User: The target is a Rieske domain-containing protein from Kocuria.

Target sequence: MSWQQVPDAAAAASALAAPSSAVPVRVGDAALVLTRDAAGTLRALSNECPHQGATVCRSAEQSADALECPNHYWVFDLAGTFQGSRLALDMGRTAPPDPAKNLPEVPCREVAGLVEVDV

Starting minibinder sequence: GPAYRNFRTESELRRFITRRVRERFERDGRPPDSPRNGEVRRDFERTVDEVFEEVVDYRLGRN

Predicted complex (target, then binder):
Amino acid sequence: MSWQQVPDAAAAASALAAPSSAVPVRVGDAALVLTRDAAGTLRALSNECPHQGATVCRSAEQSADALECPNHYWVFDLAGTFQGSRLALDMGRTAPPDPAKNLPEVPCREVAGLVEVDV
Amino acid sequence: GPAYRNFRTESELRRFITRRVRERFERDGRPPDSPRNGEVRRDFERTVDEVFEEVVDYRLGRN
Repeated sequence: MSWQQVPDAAAAASALAAPSSAVPVRVGDAALVLTRDAAGTLRALSNECPHQGATVCRSAEQSADALECPNHYWVFDLAGTFQGSRLALDMGRTAPPDPAKNLPEVPCREVAGLVEVDV
Repeated sequence: GPAYRNFRTESELRRFITRRVRERFERDGRPPDSPRNGEVRRDFERTVDEVFEEVVDYRLGRN
């Protein structure tokens, strides 16, 4: 366990400059997605959907307040909290809280404007 | 129009969900009806079942 700067750190920092943004990164064997929510909070989340293991976020996103897994359309907010599948949400159904369906969080920090994670 | 989207029965609901999941799979390059895509077909059927259960299970107040 040790703090590591994410690969392509300047590009990741640029992708996360605005609120409501997400960028996928890989640090060693860890597939992560870095998010900055509407309040400006930075997080590092597992980018592996707990449903069937698909990659949740495949490219950087701007002006996005949710992540949608492309395989079975599970939706997570930028804190990694499972919201339901997209089709159920479109029909007005939000999932009850279930921590087992959330994306696990990894410790992260900003050092001199660049993101580090503890994997 | 909207008059055609009556979900008064579970069968009507399931047909609507099936159509919408098919549209998304096809948009995403995963046509579930192709004979070369057996794994895609299974994922499609699972997705339909799971969305249907979410819609039915999250319906508070149904008695």

Advisor: All structures and binding changes here come from computed predictions of each variant's interface, not from measurements.

User: What do R24M and Y58A do to the binder?

Advisor: Together they are predicted to make it bind far better, so this variant becomes the current lead. In helix 1, M24 gives up arginine's salt bridge to target E68, but keeps contact with target Y73, adds a backbone hydrogen bond to it and reaches target R86. In helix 2, A58 loses nearly all of tyrosine's contact with target R93 through P96. Neither substitution can be credited alone.

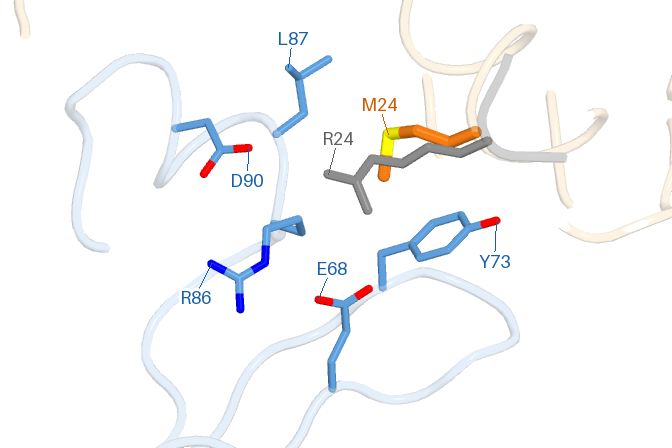
R24M near target E68, Y73 and R86, with the old side chain gray, the new one orange and target residues blue. Dashes in these pictures mark polar contacts in a single prediction; only those that persist from model to model count as bonds in the text.

User: What about F16V with I17Y?

Advisor: Predicted affinity falls sharply. In the lead, both helix 1 residues rest against target M91, whereas the variant has no reliable placement. Shrinking one and enlarging the other may spoil the fit around that methionine.

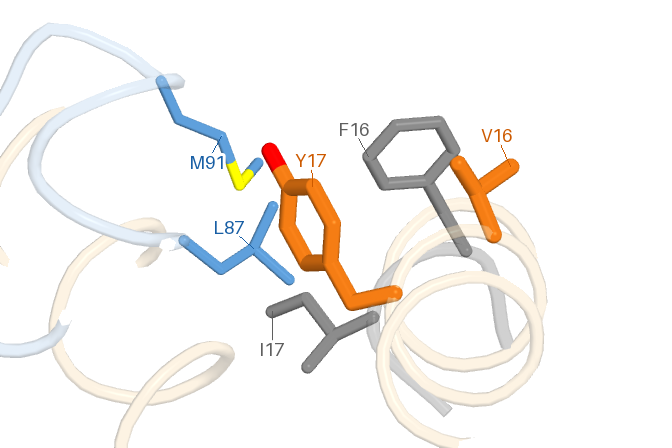
F16V and I17Y overlaid on the lead's pose, near target L87 and M91.

User: And M24Y?

Advisor: This variant is expected to be a weaker binder. Y24 keeps methionine's contacts, reaches target L87 and hydrogen-bonds to target D90. However, binder R46 and V51 lose contact with target H51 and A88, respectively, which may offset those gains.

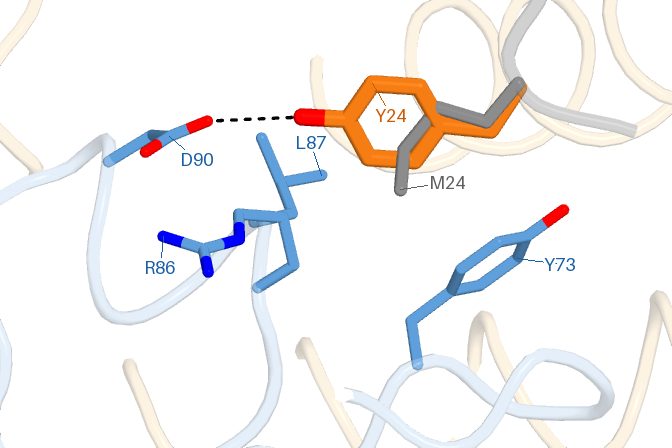
M24Y beside target Y73, R86, L87 and D90.

User: How does M24F compare?

Advisor: Predicted binding is essentially unchanged, and the lead keeps M24. F24 also meets target Y73, R86 and L87. The same R46 and V51 contacts disappear, so neither those losses nor ring size alone explains tyrosine's result. Its hydroxyl may be the liability.

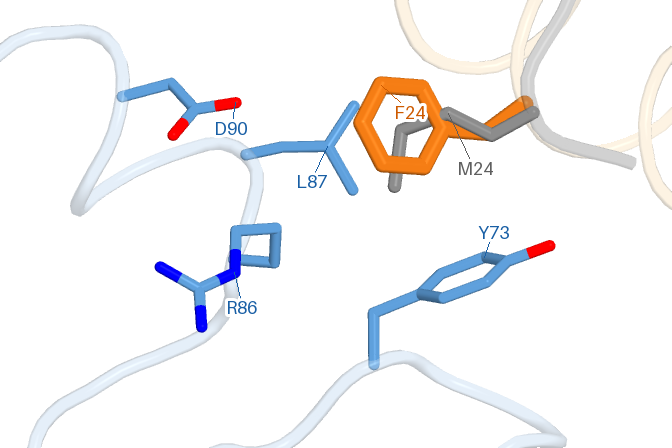
M24F beside target Y73, R86 and L87.

User: What happens with D28F?

Advisor: It is predicted to destabilize the complex greatly. D28 in helix 1 hydrogen-bonds to target Y73, which a phenylalanine side chain cannot do. That may be why no dependable binding arrangement emerges.

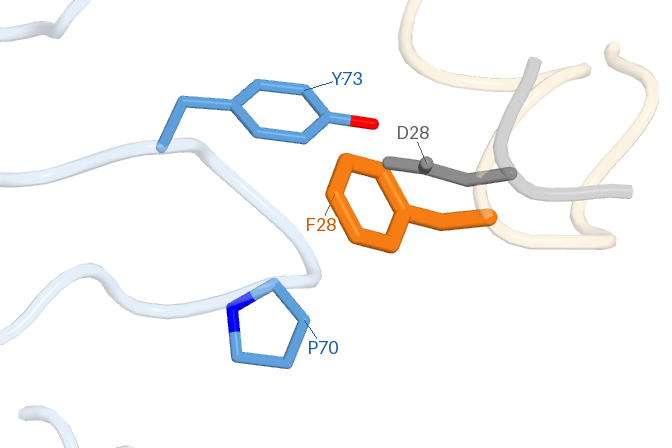
D28F near target P70 and Y73.

User: What about V51M in helix 2?

Advisor: The variant is predicted to bind far worse, and its position on the target is uncertain. V51 nestles against target L87 and A88, where a longer side chain probably lacks room.

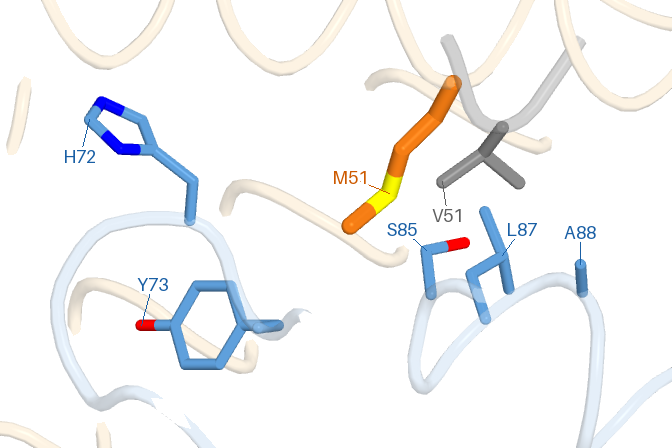
V51M among target S85, L87 and A88.

User: How do F16M and I17F fare?

Advisor: They are expected to give a much weaker binder. Both positions still touch target M91, while binder R46 and V51 lose target H51 and A88. M24F tolerates those same losses, so the contacts do not explain this drop.

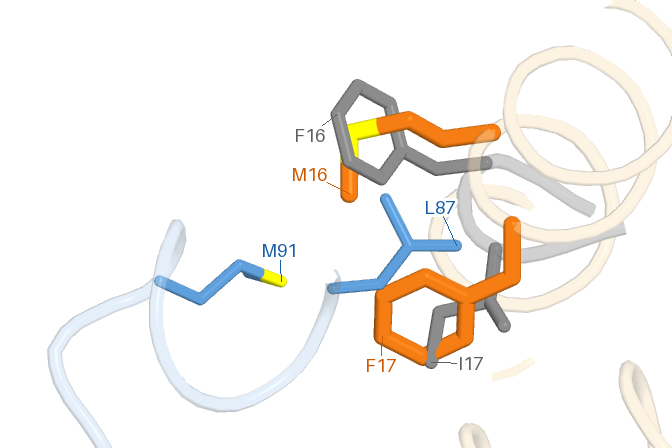
F16M and I17F beside target L87 and M91.

User: And M24D with R27Y?

Advisor: Predicted affinity falls steeply, with no clear docking position. M24 lies against target Y73 and R86, while R27, a helical turn away, only grazes Y73. A short, charged aspartate may cover that surface poorly, though the two effects cannot be separated.

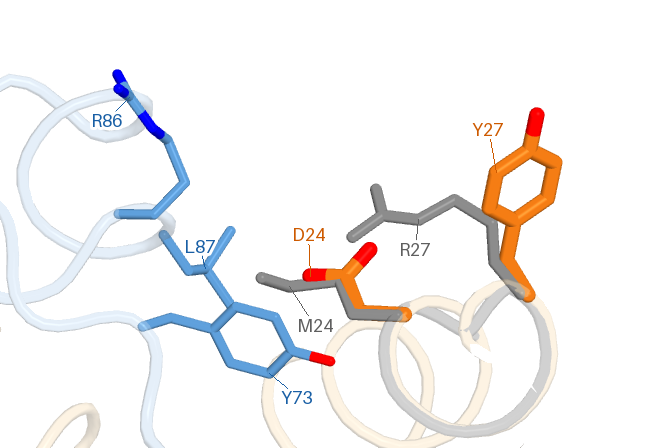
M24D and R27Y overlaid on the lead's pose, near target Y73 and R86.

User: What does E54K do?

Advisor: This charge reversal is predicted to destabilize the complex severely, leaving its geometry unresolved. E54 in helix 2 hydrogen-bonds to the side chain and backbone of target S85 and also contacts target A88 and R93. Lysine's charged tip cannot accept hydrogen bonds, a likely cause.

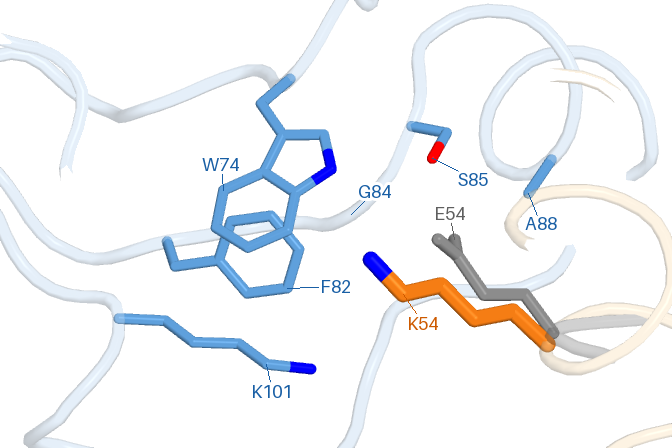
E54K overlaid on the lead's pose, near target G84, S85 and A88.

User: How about D28K?

Advisor: It is predicted to bind much worse. K28 touches target Y73 without aspartate's hydrogen bond. Binder M24 also loses its backbone bond to Y73, and binder F25 its contact, suggesting that D28 helps organize this patch.

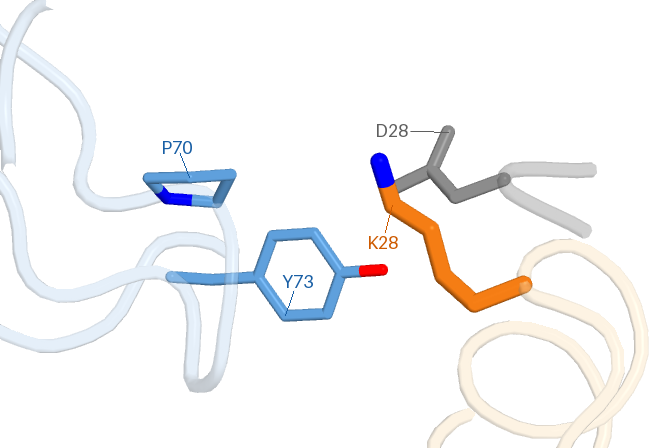
D28K near target P70 and Y73.

User: What comes of V55E with A58I?

Advisor: A far weaker binder is expected, with no trustworthy pose. In helix 2, V55 sits against target A88 and M91, while A58 only brushes target R93. Placing a charge in valine's nonpolar niche is plausibly costly, although A58I may contribute.

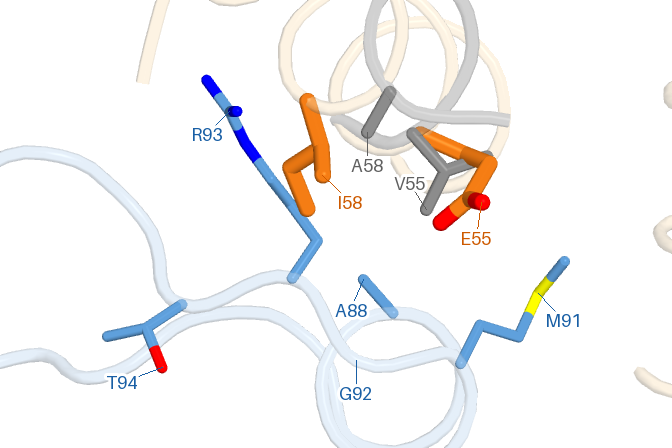
V55E and A58I overlaid on the lead's pose, near target A88, M91 and R93.

User: And R20E with E54D?

Advisor: Predicted affinity falls a long way, and the binder cannot be placed with confidence. R20 in helix 1 leans on target L87, and glutamate reverses its charge. D54 keeps its negative charge but may be too short to bond with target S85. Either could be responsible.

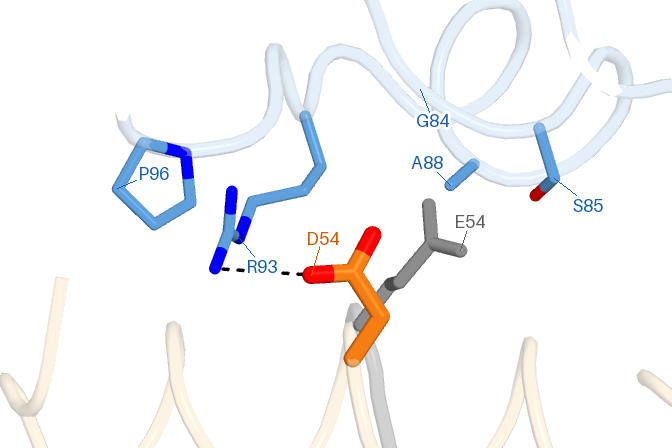
E54D near target S85, A88 and R93.

User: What about R30I, in the loop between the helices?

Advisor: It is predicted to destabilize the complex markedly, leaving no well-defined arrangement. R30 hydrogen-bonds to target Y73 and the backbone of target P70 and N71. Isoleucine has neither the reach nor the donor groups, which probably accounts for the loss.

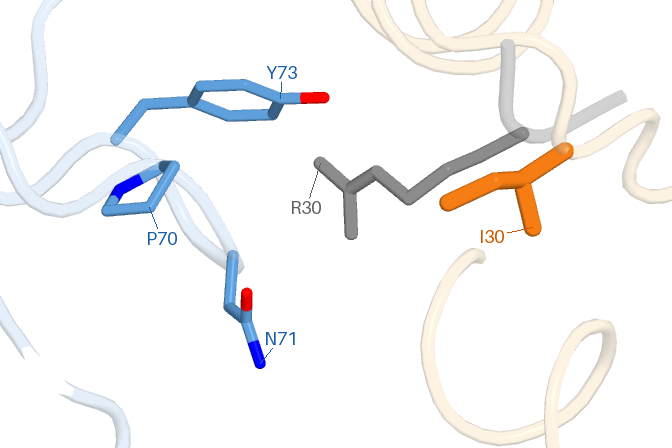
R30I beside target P70, N71 and Y73.

User: How does F7L with D28L turn out?

Advisor: This variant is predicted to bind far worse, and its pose is uncertain. F7, in a binder loop, touches target M91, and leucine offers less surface. L28 cannot hydrogen-bond to target Y73, matching the other D28 substitutions, though its effect is not isolated here.

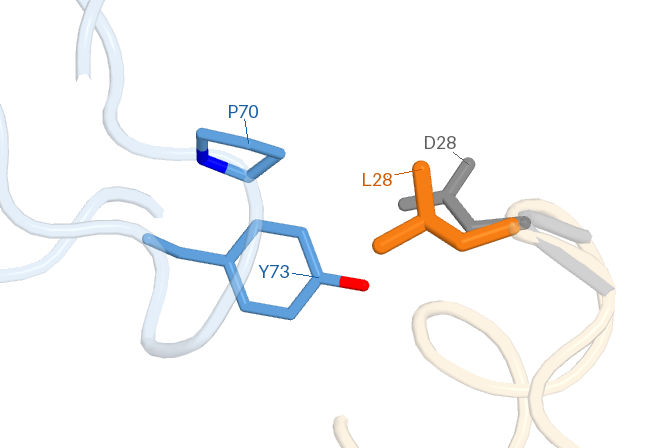
D28L overlaid on the lead's pose, near target P70 and Y73.

User: And F16R with F25I?

Advisor: The pair is expected to make a much weaker binder. R16 still meets target M91, but I25 in helix 1 retains little of phenylalanine's contact with target Y73. The binder shifts, losing hydrogen bonds from M24 and D28 to Y73 and from R30 to target P70. A new salt bridge from binder R20 to target D90 apparently cannot compensate.

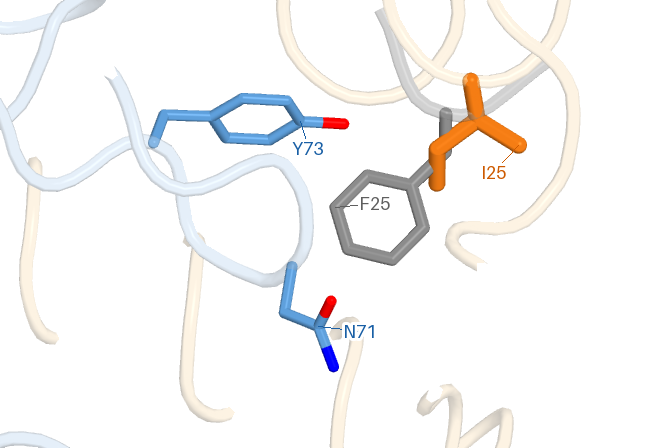
F25I near target N71 and Y73.

User: What does R46E do?

Advisor: Predicted affinity rises, making this the current lead. R46 in helix 2 rests against target H51, whereas E46 hydrogen-bonds to target Q52 and H72. This polar patch seems to suit an acceptor. Binder R59 also gains a hydrogen bond to the backbone of target M91.

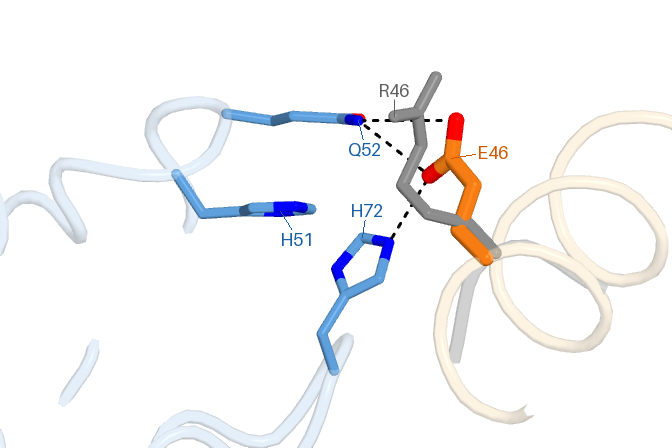
R46E among target H51, Q52 and H72.

User: What about D43I with A58Y?

Advisor: The pair is predicted to stabilize the complex, and both join the current lead. In helix 2, D43 touches only target H72, while nonpolar I43 also covers N71. Y58 lies against target G92 and R93, where alanine has no steady contact, and binder R42 gains a hydrogen bond to target Q52. Broader packing may explain the gain, but each substitution's share is unknown.

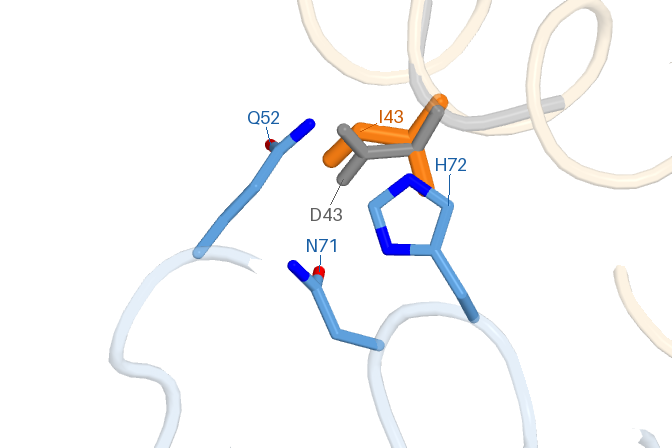
D43I near target Q52, N71 and H72.

User: And I43M?

Advisor: Predicted affinity holds about level, so I43 stays. Methionine touches the same target residues, N71 and H72, suggesting that either nonpolar shape fits.

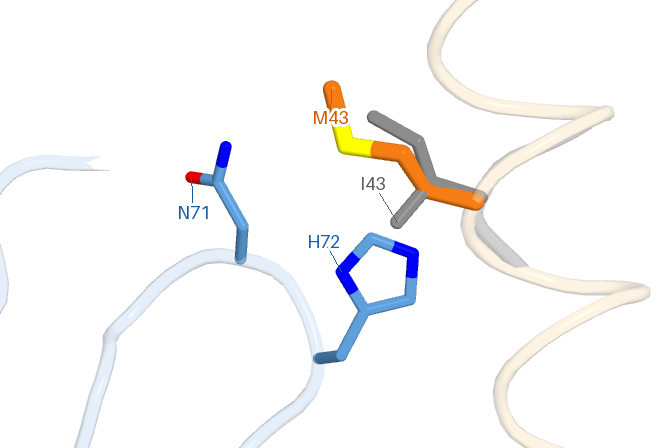
I43M beside target N71 and H72.

User: Which design ranks highest overall?

Advisor: The lead carrying R24M, D43I and R46E, with position 58 back to its starting tyrosine. It is predicted to bind far better than the start, with a confidently modelled interface.

Final sequence: GPAYRNFRTESELRRFITRRVREMFERDGRPPDSPRNGEVRRIFEETVDEVFEEVVDYRLGRN

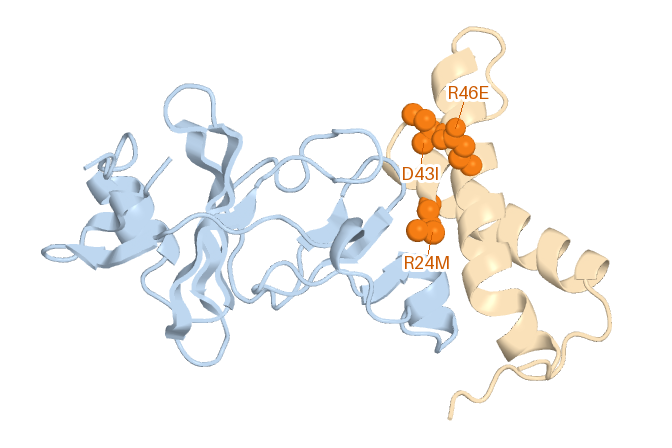
The final complex, with the target pale blue, the binder pale orange and the side chains changed by R24M, D43I and R46E as orange spheres.

User: What does this target want from a binder?

Advisor: The predictions favor specific hydrogen bonds alongside closely fitted nonpolar contacts. Binder D28 and R30 engage target Y73 and the neighboring loop, binder E54 engages target S85, and binder E46 serves target Q52 and H72.

For packing, they favor methionine or phenylalanine at binder position 24, isoleucine or methionine at 43, and compact valine at 51. Binder F16, I17 and V55 around target M91, and binder F25 against target Y73, also appear worth keeping, though that evidence comes from paired substitutions. The preference at 58 remains unsettled.

The predictions argue against removing the hydrogen-bonding groups at 28, 30 or 54, lengthening 51, or putting tyrosine at 24. More tentatively, they discourage adding charge to the nonpolar patch around target A88 and M91.